User: The target is bacterial ribosome-binding factor A.

Target sequence: MSKRTEQIGGIIAKIISKILRDEIRDPRLGGLITITGVDVSKDLRNARVYWSVIGDEEVWREAEDGFKKAKGYIQRLVAQRLILKVTPRLEFVPDHTMERAQRIEMIIEELTHKDGE

Starting nanobody, numbered sequentially along the chain: QVQLQESGGGLVQPGGSLRLSCAASGSVSSILQVGWYRQVPGKERELVATIDIFGGTGFADSARGRFTISRGNAKNTVYLQMNNLKPEDTAVYYCWSISVADNGRRTWGQGTQVTVSS

In silico complex, binder last:
């Protein structure tokens, strides 16, 4: 809830989004995953990383398995890029609150910004 | 709606190569991602390779270094190039897509058999 933990959460979300795009080659964690939020604990020791994916239930399950495999690697990369005394321990949590149409709109918006670069 | 048709399967000796094709028709401009599963009878399906509209690719550990995935230029076709094939690669290979036209649901082809035997 603090402004500091919100800022750190935003930074972590951006770092993980870039890692997923640039550093992860596991097909279960392809380019259709969105980081929808990051809640950092008050003591900065833990961070819940909320994610969503475009697809059916099987695609969601694949992404869960992909995050289980990649958790240690992502944690290490975040630690390298996050300038804090202690890097929060990451927990990847599926976020089912977003409608499928909303997820598709986010992908389309990303396409528009990527092409506009 | 998107429809998919695989081709290019067959019988090959260990160490050989095959190129699978996945031809898409229908609402092809709405496709966000294409990929390949393979299925060995009696075993769980394995997600082998993916390619998305951003050019990002992914490969299962079993395929990395030996398989590549690409899109044809002005064609609505995705290719899976499989090199240095091993008997363990024997399976039915299914192409799938995720598209806006199908509301983000996976659409599947009918599969193509790949057999690697000495």
């Amino acid at each position: 809830m603090s402004k500091r933990t919100e800022q750190i959460g935003g930074i972590i979300a951006k770092i993980i989004s870039k890692i997923l795009r640039d550093e992860i080659r596991d097909p279960r964690l392809g380019g259709l995953i969105t980081i929808t939020g990051v809640d950092v604990s008050k003591d900065l020791r833990n961070a819940r990383v909320y994610w969503s994916v475009i697809g059916d239930e099987e695609v969601w399950r694949e992404a869960e398995d992909g995050f289980k495999k990649a958790k240690g690697y992502i944690q290490r990369l975040v630690a390298q890029r996050l300038i804090l005394k202690v890097t929060p321990r990451l927990e990847f949590v599926p976020d089912h609150t977003m409608e499928r149409a909303q997820r598709i709109e986010m992908i389309i918006e990303e396409l528009t910004h990527k092409d506009g670069e | 709606q998107v429809q998919l048709q695989e081709s290019g399967g067959g019988l090959v000796q260990p160490g050989g190569s095959l190129r699978l094709s996945c031809a898409a028709s229908g609402s092809v401009s709405s496709i966000l991602q294409v990929g390949w599963y393979r299925q060995v009878p009696g075993k769980e399906r394995e997600l082998v390779a993916t390619i998305d509209i951003f050019g990002g690719t992914g490969f299962a550990d079993s395929a990395r270094g030996r398989f590549t995935i690409s899109r044809g230029n002005a064609k609505n076709t995705v290719y899976l190039q499989m090199n240095n094939l091993k008997p363990e690669d024997t399976a039915v290979y299914y192409c799938w897509s995720i598209s806006v036209a199908d509301n983000g649901r996976r659409t599947w082809g009918q599969g193509t058999q790949v057999t690697v035997s000495s």

Expert: All structures and binding effects here are computed predictions, not experimental findings.

User: The first trial is Phe54Gly/Asn103Gly/Gly104Leu. In CDR2, Phe54 rests on target Glu110, Leu111 and Lys114. In CDR3, Asn103 and Gly104 graze target Arg100 and Ile104, with Gly104 also near target residues 54 to 56. What is the net effect on binding?

Expert: A large predicted loss, with no reliable pose. Removing the aromatic ring or crowding CDR3 could be responsible, but the substitutions cannot be separated.

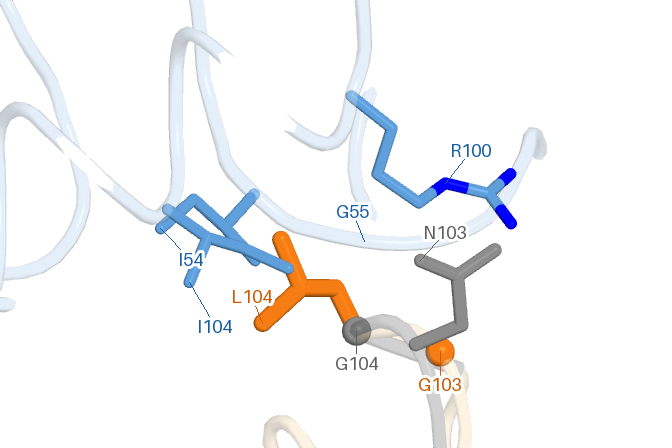
Gly104Leu and Asn103Gly on the earlier pose, with old side chains gray, new ones orange, and target Ile54, Gly55, Arg100 and Ile104 blue. Throughout, dashed lines are the polar contacts of just the one model drawn; some don't hold up in repeat predictions, and the text doesn't count them.

User: Asn103Val alone, at that light contact with target Arg100 and Ile104: good idea or bad?

Expert: Bad here; predicted binding drops sharply and the complex becomes uncertain. The old contacts are too sparse to explain why.

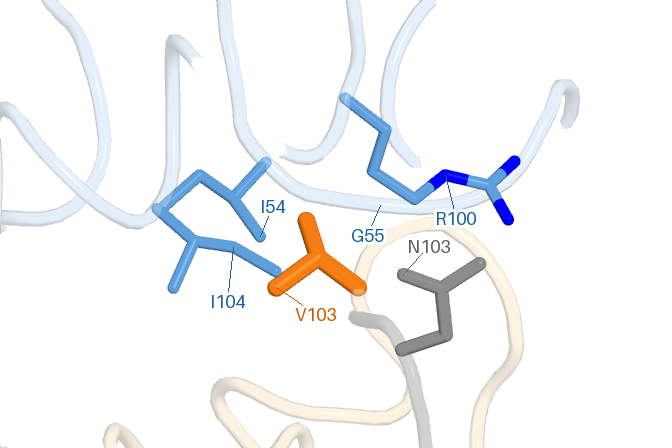
Asn103Val on the earlier pose, beside target Ile54, Gly55, Arg100 and Ile104.

User: Gln33 in CDR1 lies against target Leu32, Asp52 in CDR2 brushes target Gly31, and Arg106 in CDR3 meets target Val59 and forms a salt bridge with Glu62. Does Gln33Met/Asp52Gln/Arg106Asn weaken or strengthen the grip?

Expert: It weakens the modelled grip greatly, leaving no dependable pose. Neutral asparagine cannot form that salt bridge, which is one possible cause.

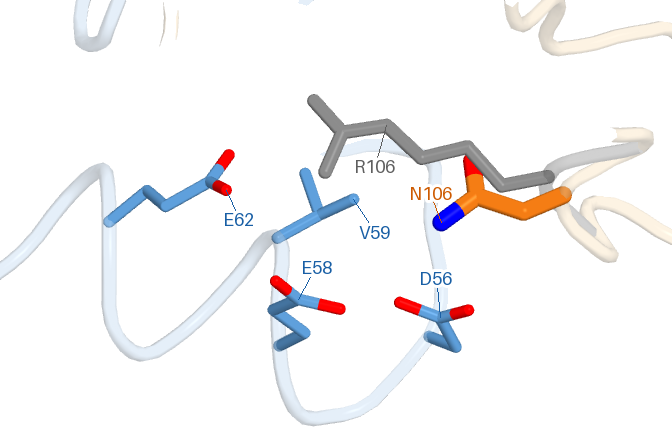
Arg106Asn on the earlier pose, with target Asp56, Glu58, Val59 and Glu62.

User: Tell me whether Gly104Asn gains or loses affinity. The glycine only skims target Ile54, Gly55, Asp56, Arg100 and Ile104.

Expert: It gains predicted affinity and becomes the current lead. Asn104 packs against target Ile54 and makes a backbone-to-backbone hydrogen bond with Asp56. Binder Leu32 and Asp52 now meet target Leu32, and binder Gln33 bonds to the backbone of target Gly30. A modest side chain may fill unused space and help the loops settle.

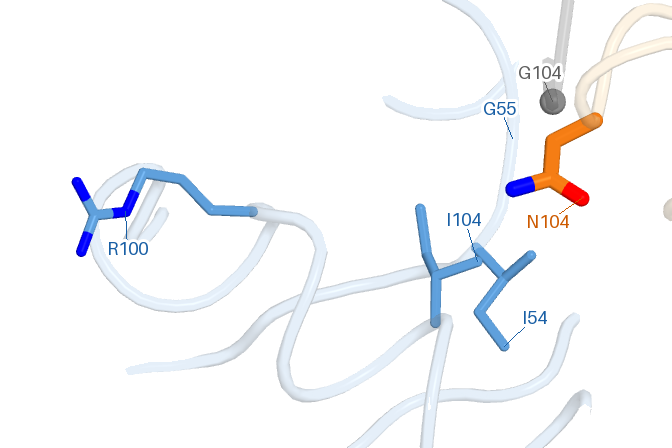
Gly104Asn near target Ile54, Gly55, Arg100 and Ile104.

User: Phe59 in CDR2 shares a backbone hydrogen bond with target Arg25. What is the net effect of Phe59Val on the current lead?

Expert: A predicted gain, so it is carried forward. Val59 keeps that bond, which needs no ring, while the two chains' Leu32 residues lose their packing. These contacts do not account for the improvement.

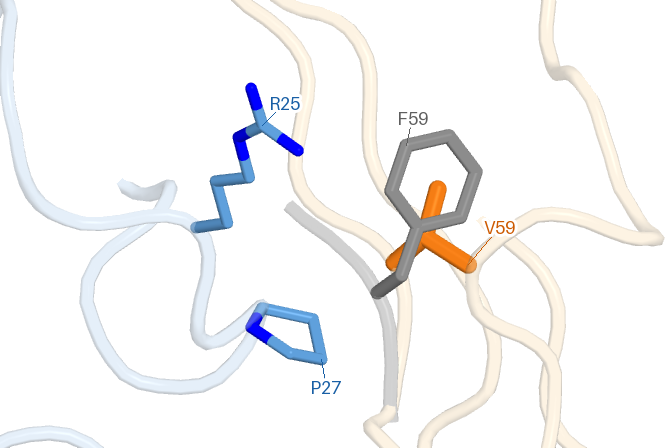
Phe59Val beside target Arg25 and Pro27.

User: Asn103 now just brushes target Arg100. Is Asn103Val a good or bad idea in this background?

Expert: Bad; computed binding drops, and the current lead stands. Val103 packs on target Ile54, Arg100 and Ile104 and bonds backbone to backbone with Gly55, and the Leu32 pair rejoins. However, binder Leu32 and Asn104 come off target Ile54, and binder Arg106 loses a backbone hydrogen bond to target Asp56. Valine seems to gain its contacts at its neighbours' expense.

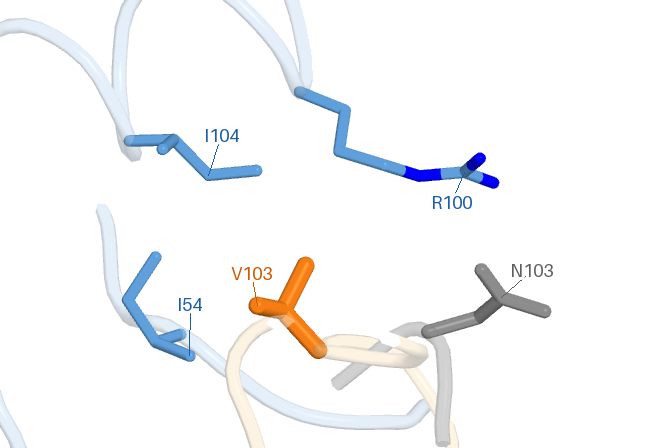
Asn103Val by target Ile54, Arg100 and Ile104, with the old binder laid onto the new pose.

User: In CDR2, Asp52 contacts target Leu32, Phe54 covers target Leu32, Ile107 and Leu111, and Gly56 has no steady partner. Does Asp52Ala/Phe54Asn/Gly56Tyr weaken or strengthen the grip?

Expert: It strengthens the predicted grip, and all three enter the current lead. Tyr56 hydrogen-bonds to the backbone of target Ile24, Arg25 and Asp26 and rests on Gly30, which binder Thr50 now also reaches. Asn54 keeps only target Leu32, and Ala52 grazes target Gly30 and Leu32. Tyrosine may anchor the target loop while alanine removes a charge beside a hydrophobic residue, but neither effect is isolated.

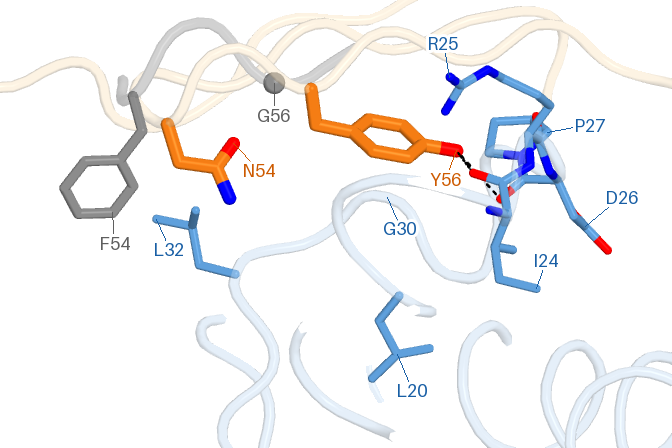
Gly56Tyr and Phe54Asn with target Ile24, Arg25, Asp26, Gly30 and Leu32.

User: Tell me whether Thr50Val/Arg106Asn gains or loses affinity. Thr50 in CDR2 sits on target Pro27 and Gly30; Arg106 has the backbone bond to target Asp56 and the salt bridge to Glu62.

Expert: It loses much of its predicted affinity, and no clear pose emerges. Valine matches threonine's shape, so the lost positive charge is a natural suspect, though the missing hydroxyl could also matter.

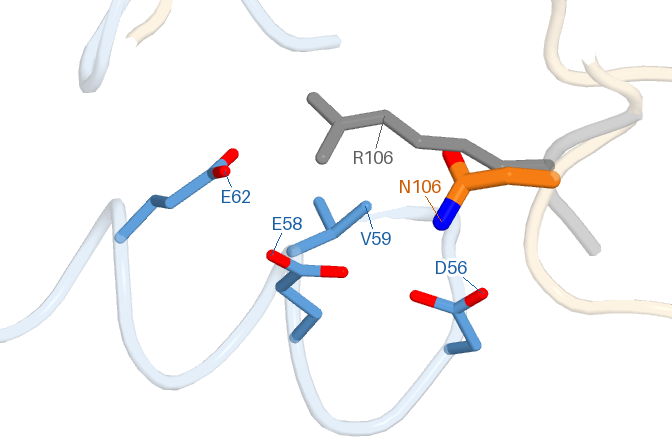
Arg106Asn on the earlier pose, facing target Asp56, Glu58, Val59 and Glu62.

User: Gln33 lightly touches target Gly30, Gly31 and Leu32, Asn104 leans on target Ile54, and Arg106 holds target Asp56 and Glu62. What is the net effect of Gln33His/Asn104Leu/Arg106Asn?

Expert: A large computed loss, without a trustworthy pose. Leucine at 104 and asparagine at 106 have each appeared in earlier losses, but always with other substitutions, so the cause stays open.

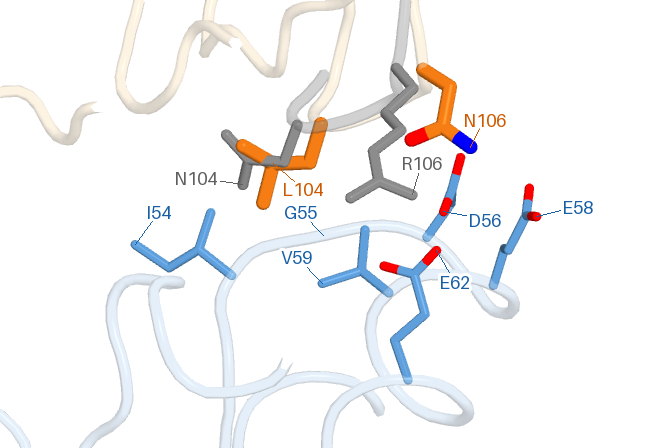
Asn104Leu and Arg106Asn on the earlier pose, near target Ile54, Asp56, Glu58 and Glu62.

User: Thr50 lies on target Pro27 and Gly30, and Val59 bonds to the backbone of target Arg25. Thr50Trp/Val59Gln: good idea or bad?

Expert: Bad; predicted binding falls steeply and the placement is unresolved. Tryptophan may be too bulky where threonine fits against the target loop, although glutamine's part is unknown.

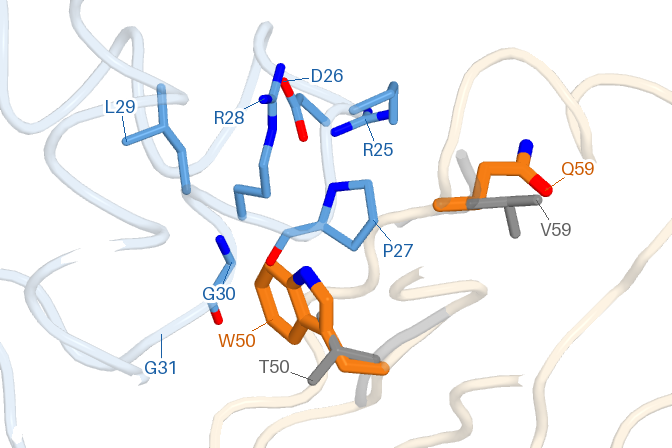
Thr50Trp and Val59Gln on the earlier pose, along target Arg25 to Gly31.

User: Does Val59Asn/Asn104Ser/Arg106Asn weaken or strengthen the grip? The outgoing residues contact target Arg25, Ile54, and Asp56 plus Glu62, respectively.

Expert: It weakens the predicted grip severely, with no convincing pose. Serine offers less packing surface, and the repeated losses with Arg106Asn suggest that this acidic patch favors a positive partner.

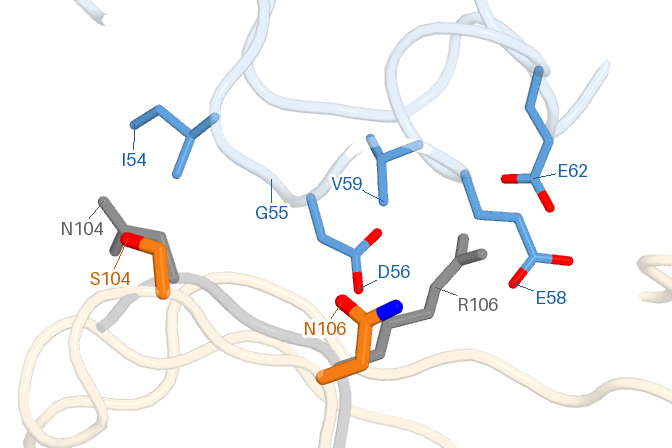
Arg106Asn and Asn104Ser on the earlier pose, near target Ile54, Asp56, Glu58 and Glu62.

User: Tell me whether Leu32Lys/Gly58Leu/Ile98Leu gains or loses affinity. Leu32 in CDR1 packs on target Leu32 and Ile54, Gly58 in CDR2 skims target Arg25 and Pro27, and Ile98 in CDR3 grazes target Ile54 and Val59.

Expert: It loses predicted affinity heavily, and its pose is uncertain. Lysine would put a charge against hydrophobic residues, and leucine at 58 might crowd the target loop. Either could contribute.

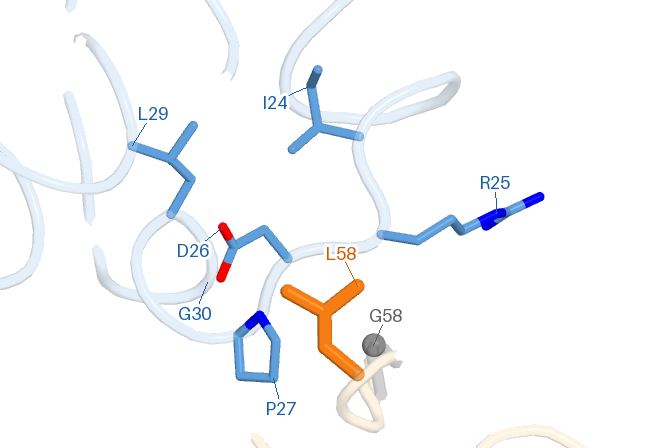
Gly58Leu with target Ile24, Arg25, Asp26, Pro27, Leu29 and Gly30.

User: Val59 has its backbone bond with target Arg25, while Asn103 has no steady contact. What is the net effect of Val59Glu/Asn103Val?

Expert: A predicted gain, and the pair joins the current lead. Val103 again packs on target Ile54, Arg100 and Ile104 and bonds to the Gly55 backbone. Glu59 only brushes target Arg25 and Pro27. Binder Asn104 trades target Ile54 for a hydrogen bond to target Arg103, while binder Ile98 picks up Ile54 and binder Tyr37 packs on target Glu62. Binder Arg106 loses its Asp56 backbone bond and Glu62 salt bridge.

Since valine alone lost twice, its value appears to depend on context, perhaps the altered CDR2 or the glutamate's charge near target Arg25.

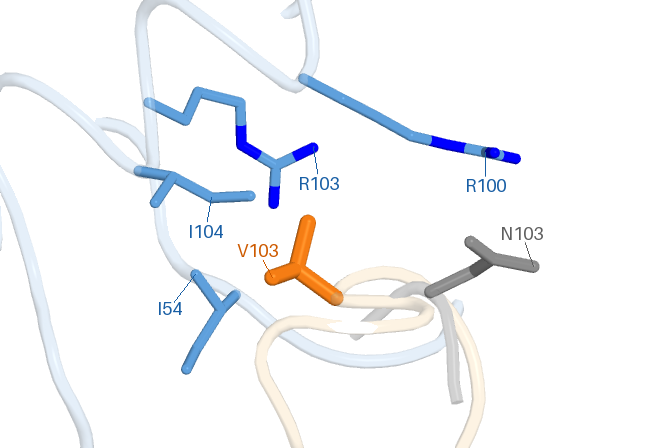
Asn103Val among target Ile54, Arg100, Arg103 and Ile104, with the old binder laid onto the new pose.

User: Gly58 makes only glancing contact with target Arg25 and Pro27. Is Gly58Pro a good or bad idea?

Expert: Bad; modelled binding drops sharply. Pro58 packs on target Arg25, Pro27 and Gly30, and binder Arg106 packs on target Asp56. But binder Thr50 leaves target Pro27 and Gly30, and binder Leu32 leaves target Ile54. The ring probably takes up space the two chains need to sit closely.

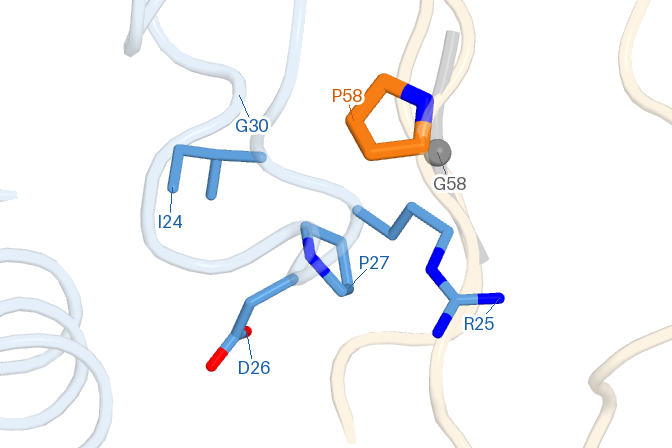
Gly58Pro against target Ile24, Arg25, Asp26, Pro27 and Gly30.

User: Asn54 rests on target Leu32, and Asn104 hydrogen-bonds to target Arg103. Does Asn54Met/Asn104Tyr weaken or strengthen the grip?

Expert: It weakens the computed grip greatly, giving no reliable pose. Position 54 has accommodated phenylalanine, so bulk at 104 seems the likelier problem, though neither substitution is tried alone.

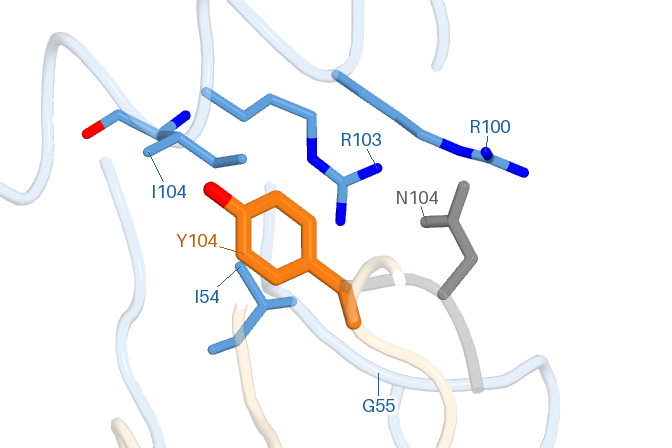
Asn104Tyr on the earlier pose, near target Ile54, Gly55, Arg100, Arg103 and Ile104.

User: Tell me whether Gly58Glu, at the glycine skimming target Arg25 and Pro27, gains or loses affinity.

Expert: It suffers a large predicted loss and has no settled pose, despite offering an opposite charge to the nearby arginine. With leucine, proline and glutamate variants all losing, this position probably needs glycine's small size or backbone freedom.

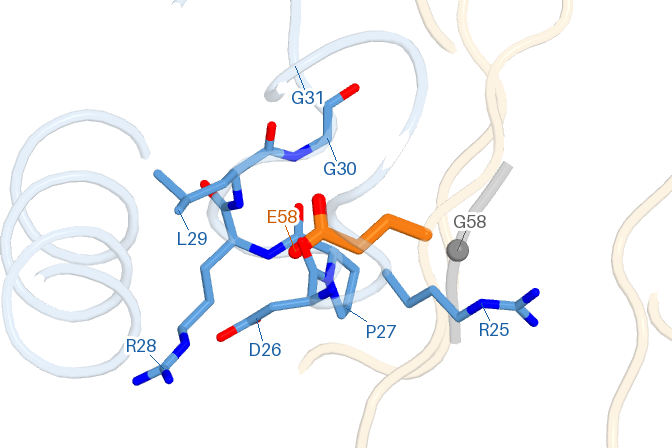
Gly58Glu on the earlier pose, along target Arg25 to Gly31.

User: Gln33 lightly touches target Gly30, Gly31, Leu32 and Ile54. What is the net effect of Gln33Phe?

Expert: A large predicted loss, with the pose unresolved. Variants carrying methionine or histidine here also lost, so glutamine's combination of flexibility and polarity may matter more than its faint contacts suggest.

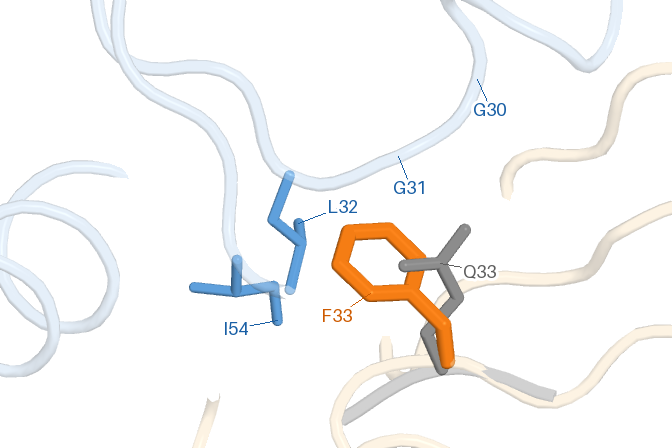
Gln33Phe on the earlier pose, beside target Gly30, Gly31, Leu32 and Ile54.

User: Which design is best overall, and what does this target want from a binder?

Expert: The best carries Asp52Ala/Phe54Asn/Gly56Tyr/Phe59Glu/Asn103Val/Gly104Asn. Its predicted binding is far better than the start's, with a confidently modelled interface.

Final sequence: QVQLQESGGGLVQPGGSLRLSCAASGSVSSILQVGWYRQVPGKERELVATIAINGYTGEADSARGRFTISRGNAKNTVYLQMNNLKPEDTAVYYCWSISVADVNRRTWGQGTQVTVSS

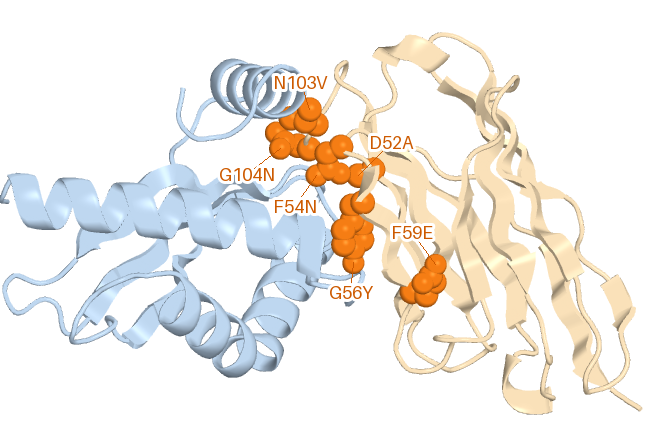
The final complex, with the target pale blue, the binder pale orange and side chains that differ from the start as orange spheres.

The predictions favor a close fit along the target loop from Ile24 to Leu32. Binder Tyr56 and framework Arg64 hydrogen-bond to its backbone, binder Leu47 and Thr50 cover Pro27, and compact Ala52 and Asn54 meet target Leu32.

They favor aliphatic side chains on the hydrophobic surface: binder Leu32, Ile98 and Val103 around target Ile54, and binder Ile53 on target Leu111. Val103 helps only in the later background, together with Glu59. Beside it, a modest polar residue suits binder position 104, where asparagine bonds to target Arg103.

They also favor complementary charges. In the final model, binder Arg106 forms salt bridges with target Asp56 and Glu58, framework Arg45 with target Glu58, and framework Asp61 with target Lys69, while framework Tyr37 hydrogen-bonds to target Glu62.

The clearest things to avoid in the binder are replacing Gly58 and putting phenylalanine at 33. On weaker evidence from combined substitutions, the predictions also disfavor neutralizing Arg106, charging position 32, and placing bulky residues at 50 or 104.